User: How does a binder meet a surface where acidic and basic side chains crowd around small residues and exposed backbone? The site is on ribosomal RNA small subunit methyltransferase E from Thioalkalivibrio.

Target: MRCPRLLLDANLAPGRRVELPPDLLRHAVSVLRLRDGAPCQVFDGRGSEHHARLILSGRRGGAVEIGAVAAAPTTPELPLRLLQGIARGDHMDLAIQKAVELGVGEIWPVLSARSRSAAAHRGLERKGAHWHGVLRAAAEQCGRNELPRLDPPRDFAQALADLPREGLRVLADPEGVPAGVWRCQEADASAGPVTLLVGPEGGLTSEERAQGRHAGFRGLRLGPRILRTETAAIAALTTLQLLYGDLR

Starting minibinder: GSSYMEKYSRYRFYYLEAIIKEAERKGIPKDDDFLRAAAREFLEYYFGDDGGEEALEETYEVLKELANQ

Co-folded model of the target and the binder:
Amino acid sequence: MRCPRLLLDANLAPGRRVELPPDLLRHAVSVLRLRDGAPCQVFDGRGSEHHARLILSGRRGGAVEIGAVAAAPTTPELPLRLLQGIARGDHMDLAIQKAVELGVGEIWPVLSARSRSAAAHRGLERKGAHWHGVLRAAAEQCGRNELPRLDPPRDFAQALADLPREGLRVLADPEGVPAGVWRCQEADASAGPVTLLVGPEGGLTSEERAQGRHAGFRGLRLGPRILRTETAAIAALTTLQLLYGDLR
Amino acid sequence: GSSYMEKYSRYRFYYLEAIIKEAERKGIPKDDDFLRAAAREFLEYYFGDDGGEEALEETYEVLKELANQ
């Protein structure tokens, strides 16, 4: 039986007593039903994870007493960045959730030409807060103690301009090189991070794909069928982890 | 589970909570106009439309309950 894992952004040195923020305390007590003295684990989102014990002190507060290290840092071997065209609802939520499970290091939501129907003209800050919640829940569930970074949304052109020069750039592209014969420059991948670009439900426009190629993105074809955006993200991330990362 | 739990999956429910928490953090009044606009935003995000009057009312009631916590 696994102990509950609580995300607590604090210094987790053994022997410390760390007060719980009110929201986390309510989560532990009201949702997880933990009682005074209950065992749990706490992780700081930066690679530290410790055994802990809940200490309730009246109606105003609660804390955890930090114990020994419970797990090693879960830092992924491959520095993977996902540029995800903003998708609607469950598709976006699934893309984030599964990217976390597949060991992504960074997620950049991207406003592309065909994202506009999914993004709506309001609430991008709220959507960002929501996506952070999805990411945290996925990390709690899949056992990661170092959270991937989720950036604020960027326009497509800005996303391309903001990328570091180093590393391999891959575009999920129905006109790209078939995954089964993907044999390109492994030396490039071993020298730096891998950046994956996936369009929204409607895909990237021909102009956007051309802009990606100009920026050094190489197309990766993921079979002969039309994939939903979250399926393309999952399949491409799996392929990249198999080629360069921890699925080898 | 109630119909809320079946219609409002774990992540969908988190979005409703995020709306309320943002309003509280920014001091935005959680009045009827706000809650109804938020319900439309949620339905548009997940379903691509306002979902009709029944779905709008159900979502509004969930937001109203969350606002009173």

Model: It has to pair charges and replace the water it strips from polar groups. The starting design approaches with helices 2 and 3. All structures and outcomes here are computed, and none is measured.

User: What do Phe13Ile and Ala18Glu do in binder helix 2? Phe13 has no lasting target contact, and Ala18 grazes target His130.

Model: The variant ranks better and becomes the working design. Glu18 rests against target Ala129, Ile13 stays out of contact, and binder Arg25 loses its salt bridge to target Glu125. Glutamate's longer reach may help, but neither change is tested alone.

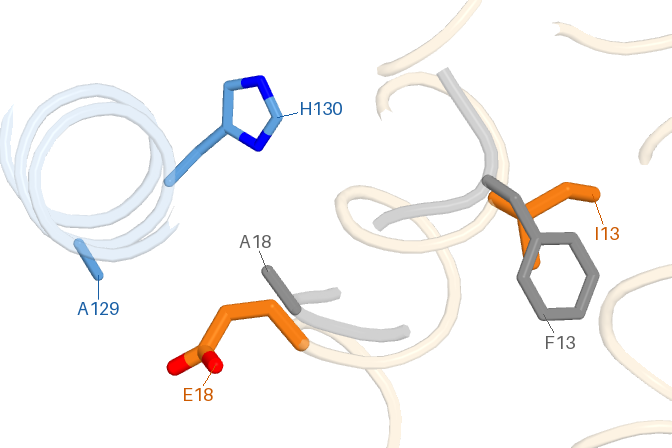
Ala18Glu and Phe13Ile with target Ala129 and His130; old side chains are gray, new ones orange and target residues blue. Dashes in these pictures mark polar contacts in a single prediction; the description keeps to bonds found in a majority of the models.

User: What about Tyr11Asn? This helix 2 tyrosine lies against target Asp93, Gln97 and Val134, hydrogen-bonding to Gln97.

Model: The modelled interface improves, so the change is kept. Asn11 retains Asp93 and Val134 but gives up Gln97, while binder Tyr14 and Lys21 gain contact with target Ala137 and Asp23, respectively. A compact polar residue may let the helix settle more comfortably.

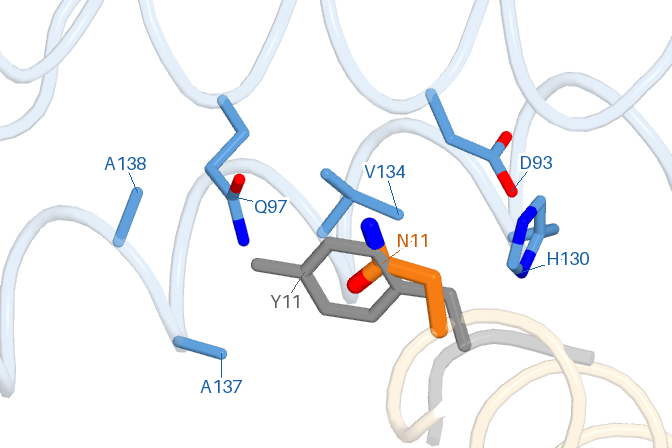
Tyr11Asn with target Asp93, Gln97, Val134 and Ala137.

User: And Arg10Tyr with Glu22Asp, in the same helix? Arg10 has no stable partner, while Glu22 pairs with target Arg126 near the like-charged Glu125.

Model: The ranking is about level, and the working design stays. Tyr10 finds no partner either, and Asp22 keeps the Arg126 salt bridge, suggesting that either acid serves.

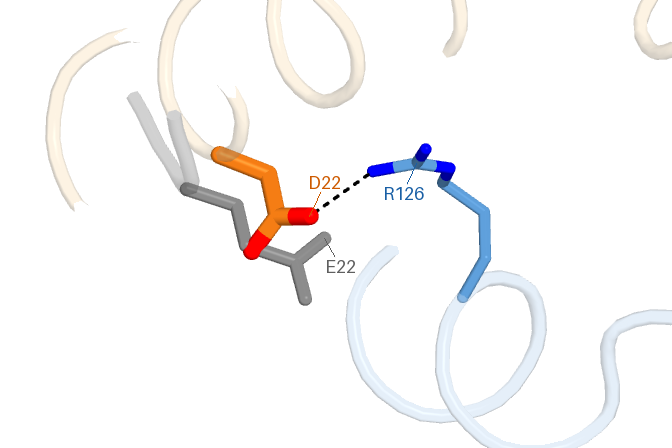
Glu22Asp with target Arg126.

User: How does Asn11Arg fare, where asparagine touches target Asp93 and Val134?

Model: It ranks far worse and is dropped. Arg11 forms salt bridges with target Asp90 and Asp93 and touches Leu94 and Val134, so the contacts alone do not explain the result. As with tyrosine, bulk may be a burden here.

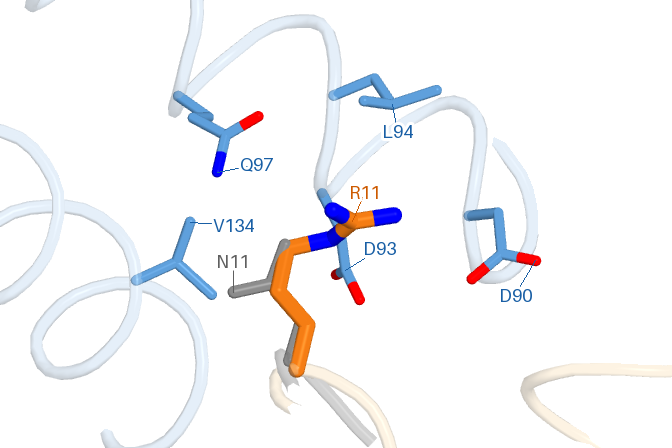
Asn11Arg with target Asp90, Asp93, Leu94 and Val134.

User: Consider Arg12Tyr, Tyr45Leu and Tyr46Pro. Arg12 pairs with target Asp90. In helix 3, both tyrosines touch target Gly89 and hydrogen-bond to Asp93, with Tyr45 also bonding to target Trp131 and Tyr46 to His130.

Model: This variant is far inferior by the score and is discarded. It cannot be placed reliably on the target, so its contacts are unknown. Losing both rings and putting proline in a helix are plausible causes, though the effects cannot be separated.

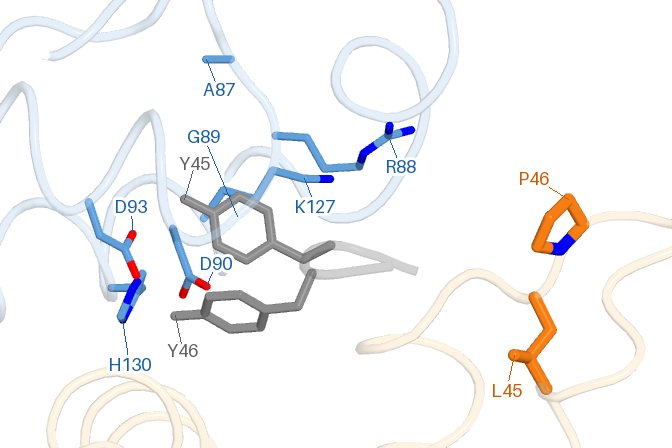
Tyr45Leu and Tyr46Pro laid onto the earlier pose, with target Gly89, Asp93 and His130.

User: What follows from Ser9Lys with Asn11Gly? Ser9, in a loop, brushes target Asp90, and Asn11 meets Asp93 and Val134.

Model: The pair is predicted to bind far worse and is set aside. No dependable arrangement emerges. Glycine may loosen helix 2 and remove useful contact, but the lysine could also contribute.

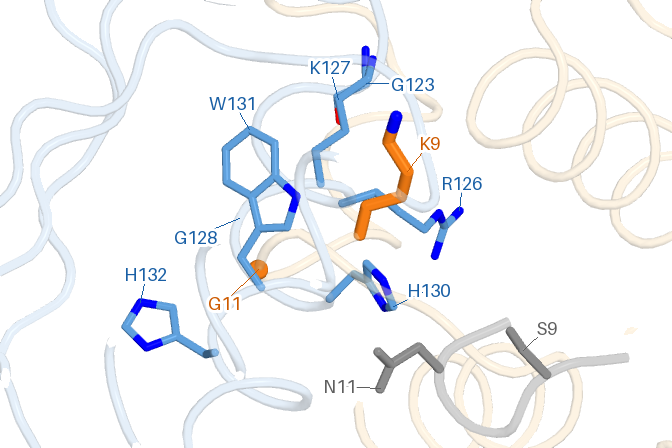
Ser9Lys and Asn11Gly laid onto the earlier pose, with target Arg126, Lys127 and His130.

User: And Tyr15Ala with Lys21Tyr? In helix 2, Tyr15 lies against target Arg126 and His130, and Lys21 forms a salt bridge with target Asp23.

Model: The modelled interface deteriorates sharply, so neither is kept. Ala15 touches only His130. Tyr21 meets target Asp23 and Arg26, while binder Arg25 takes over the salt bridge. The lost ring at position 15 is a likely cost, although it is not isolated here.

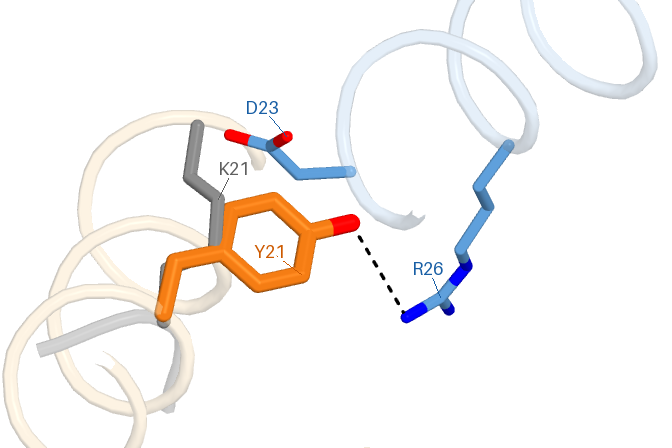
Lys21Tyr with target Asp23 and Arg26.

User: What about Arg12Gln, Tyr45Trp and Gly52Asn? Arg12 pairs with target Asp90, and the loop residue Gly52 has no regular contact. Tyr45 touches target Gly89, Lys127 and His130 and bonds to Asp93 and Trp131.

Model: Together they rank better, and all enter the working design. Gln12 hydrogen-bonds to Asp90, and Asn52 remains uninvolved. Trp45 gives up tyrosine's side-chain hydrogen bonds but keeps the backbone bond to Gly89, spreading over target Ala87, Arg88, Gly89, Ala119, Ala120 and Lys127. Its broad ring plausibly suits this patch rich in small residues, but the gain belongs to the combination.

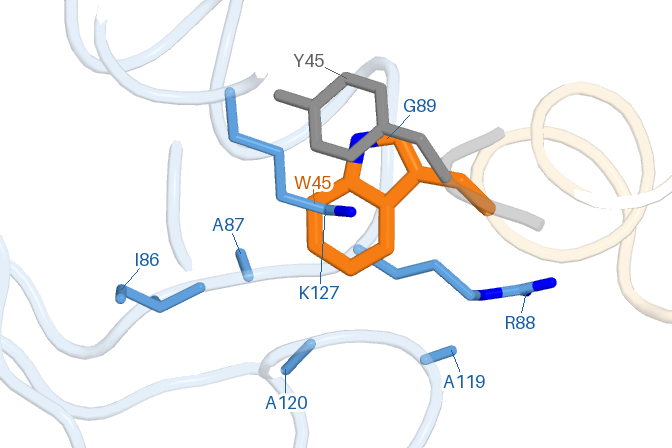
Tyr45Trp with target Ala87, Arg88, Gly89, Ala119, Ala120 and Lys127.

User: Take Gln12Tyr with Glu44Trp. Gln12 bonds to target Asp90, while Glu44, in helix 3, touches target Ala119 and pairs with Arg122.

Model: By the score it is far inferior, leaving the working design unchanged. Its position on the target is uncertain. Large rings may fit poorly where flexible polar side chains meet charged partners.

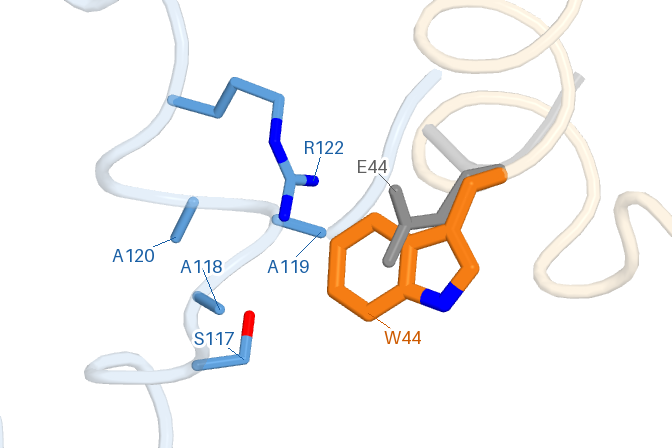
Glu44Trp laid onto the earlier pose, with target Ala119 and Arg122.

User: What if that glutamate, beside target Ala119 and Arg122, changes through Glu44Pro, along with Gly48Ala? Gly48 sits in a loop and skims target Arg88.

Model: The variant ranks far worse and is not retained. No trustworthy complex is predicted. Proline may disturb helix 3, or alanine may restrict a turn that needs glycine.

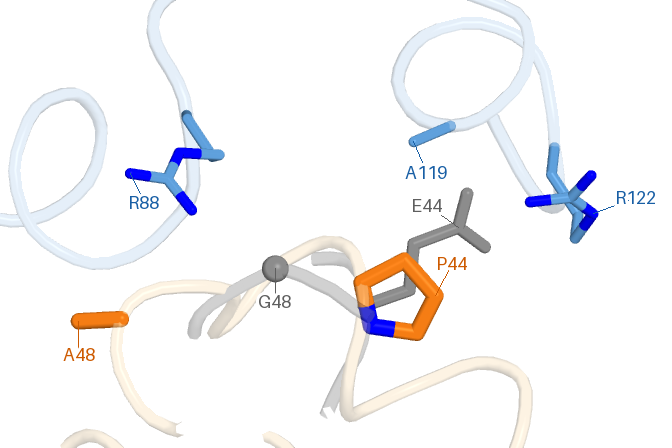
Glu44Pro and Gly48Ala laid onto the earlier pose, with target Arg88, Ala119 and Arg122.

User: How about Tyr15Asp alone? Tyr15 now lies against target Arg126, Lys127 and His130.

Model: It is predicted to bind far worse, so tyrosine stays. The variant has no reliable placement despite offering an acid to basic neighbours. Together with the alanine variant, this suggests that the patch needs the ring's broad surface.

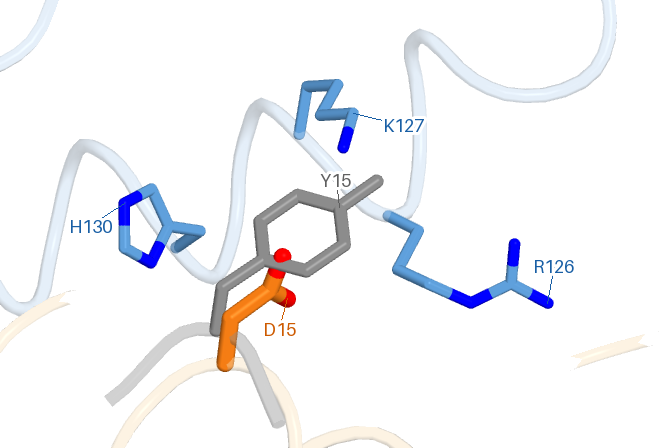
Tyr15Asp with target Arg126, Lys127 and His130.

User: And Glu18Thr with Glu44Arg? Glu18 touches target Ala129 and His130, and Glu44 still meets Ala119 and Arg122.

Model: The modelled interface deteriorates greatly, and both are rejected. Thr18 keeps only Ala129, Arg44 merely grazes target Arg88, and binder Glu41 loses contacts with target Arg122 and Lys127. Reversing a charge beside these basic residues probably hurts, as may shortening residue 18.

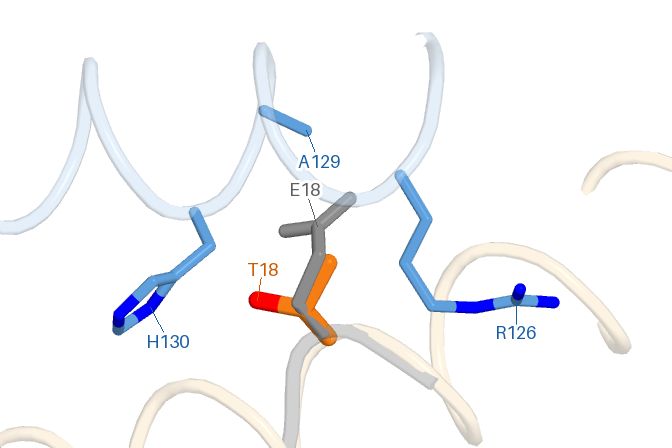
Glu18Thr with target Arg126, Ala129 and His130.

User: What do Ser3Pro and Tyr14Gln do? Ser3, in helix 1, has no persistent contact, and Tyr14, in helix 2, rests on target Ala137.

Model: This variant is superior by the score and becomes the working design. Pro3 stays off the interface. Gln14 touches target Gly133 and hydrogen-bonds to both the backbone and side chain of His130. Binder Glu18 gains target Arg126, while Asn11 loses Val134. The new hydrogen bonds may explain the gain, though proline could contribute.

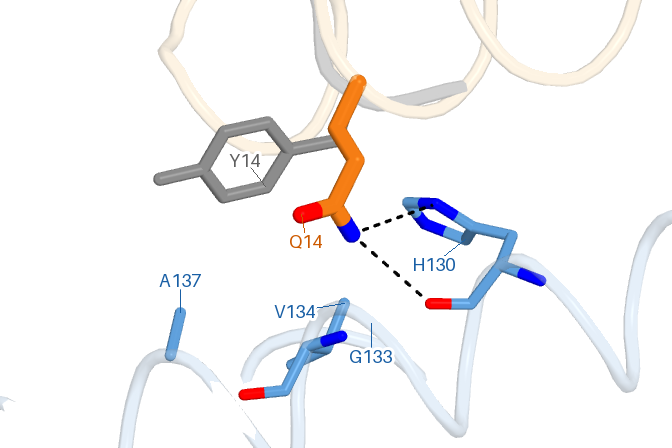
Tyr14Gln with target His130, Gly133 and Ala137.

User: What about Tyr46Arg? Tyr46 covers target Gly89, Asp90 and Asp93 and hydrogen-bonds to Asp93 and His130.

Model: It ranks far worse and is dropped. Its contacts cannot be read with confidence. Arginine's charge probably cannot replace a rigid ring that holds its hydroxyl between polar partners.

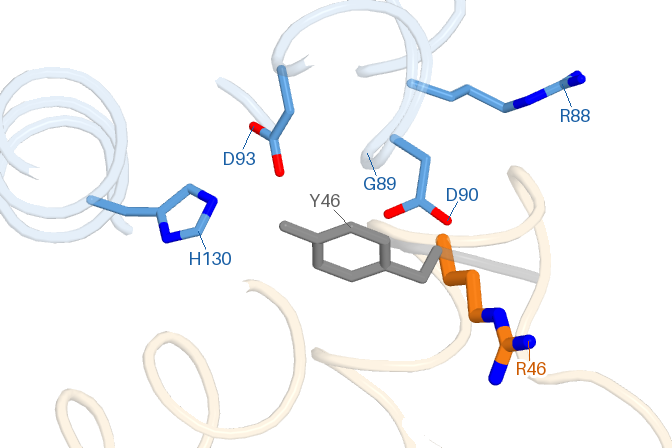
Tyr46Arg with target Gly89, Asp90, Asp93 and His130.

User: And Asn11Arg, Gln14Ser and Tyr15Gly? On the target, Asn11 touches Asp93, Gln14 meets His130 and Gly133, and Tyr15 engages Arg126, Lys127 and His130.

Model: The combination is predicted to bind far worse and is not adopted. No clear docking emerges. That fits the earlier results for arginine at position 11 and ring loss at 15, while serine's share is unknown.

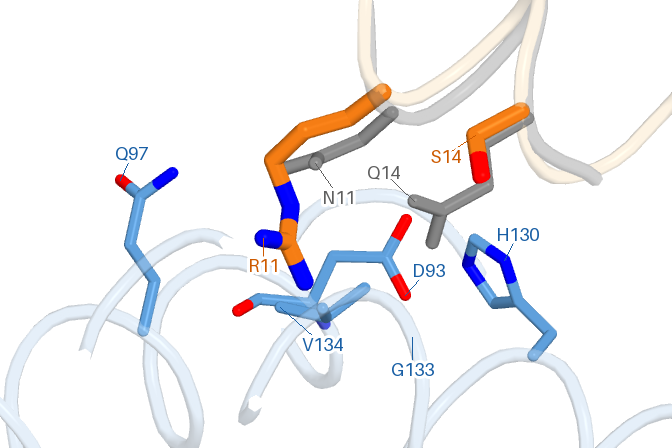
Asn11Arg and Gln14Ser laid onto the earlier pose, with target Asp93, His130 and Gly133.

User: Which design comes out best, and what does this target want?

Model: The best carries Ser3Pro, Tyr11Asn, Arg12Gln, Phe13Ile, Tyr14Gln, Ala18Glu, Tyr45Trp and Gly52Asn. It ranks far better than the start, with a confidently predicted interface.

Its sequence: GSPYMEKYSRNQIQYLEEIIKEAERKGIPKDDDFLRAAAREFLEWYFGDDGNEEALEETYEVLKELANQ

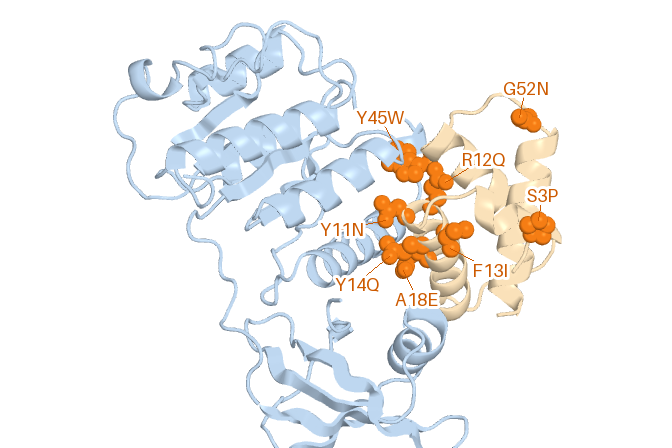
The final complex, with the target pale blue, the binder pale orange and changed side chains as orange spheres.

The predictions favor aromatic anchors on the binder: Tyr15 against target Lys127 and His130, Trp45 over the target's Ala87 to Gly89 loop, and Tyr46 bonded to target Asp93 and His130. Beside them they favor neutral amides, with compact Asn11 at target Asp93, Gln12 at Asp90 and Gln14 at His130. Acids at binder positions 18, 22, 41 and 44 suit the region around target Arg122 and Arg126. Several of these preferences rest on combined changes or on contacts alone.

The predictions disfavor arginine at binder position 11 or 46 and aspartate at 15, even with opposite charges nearby. Less certainly, they argue against glycine or proline in the contacting helices, and against a bulky or positive residue at position 44.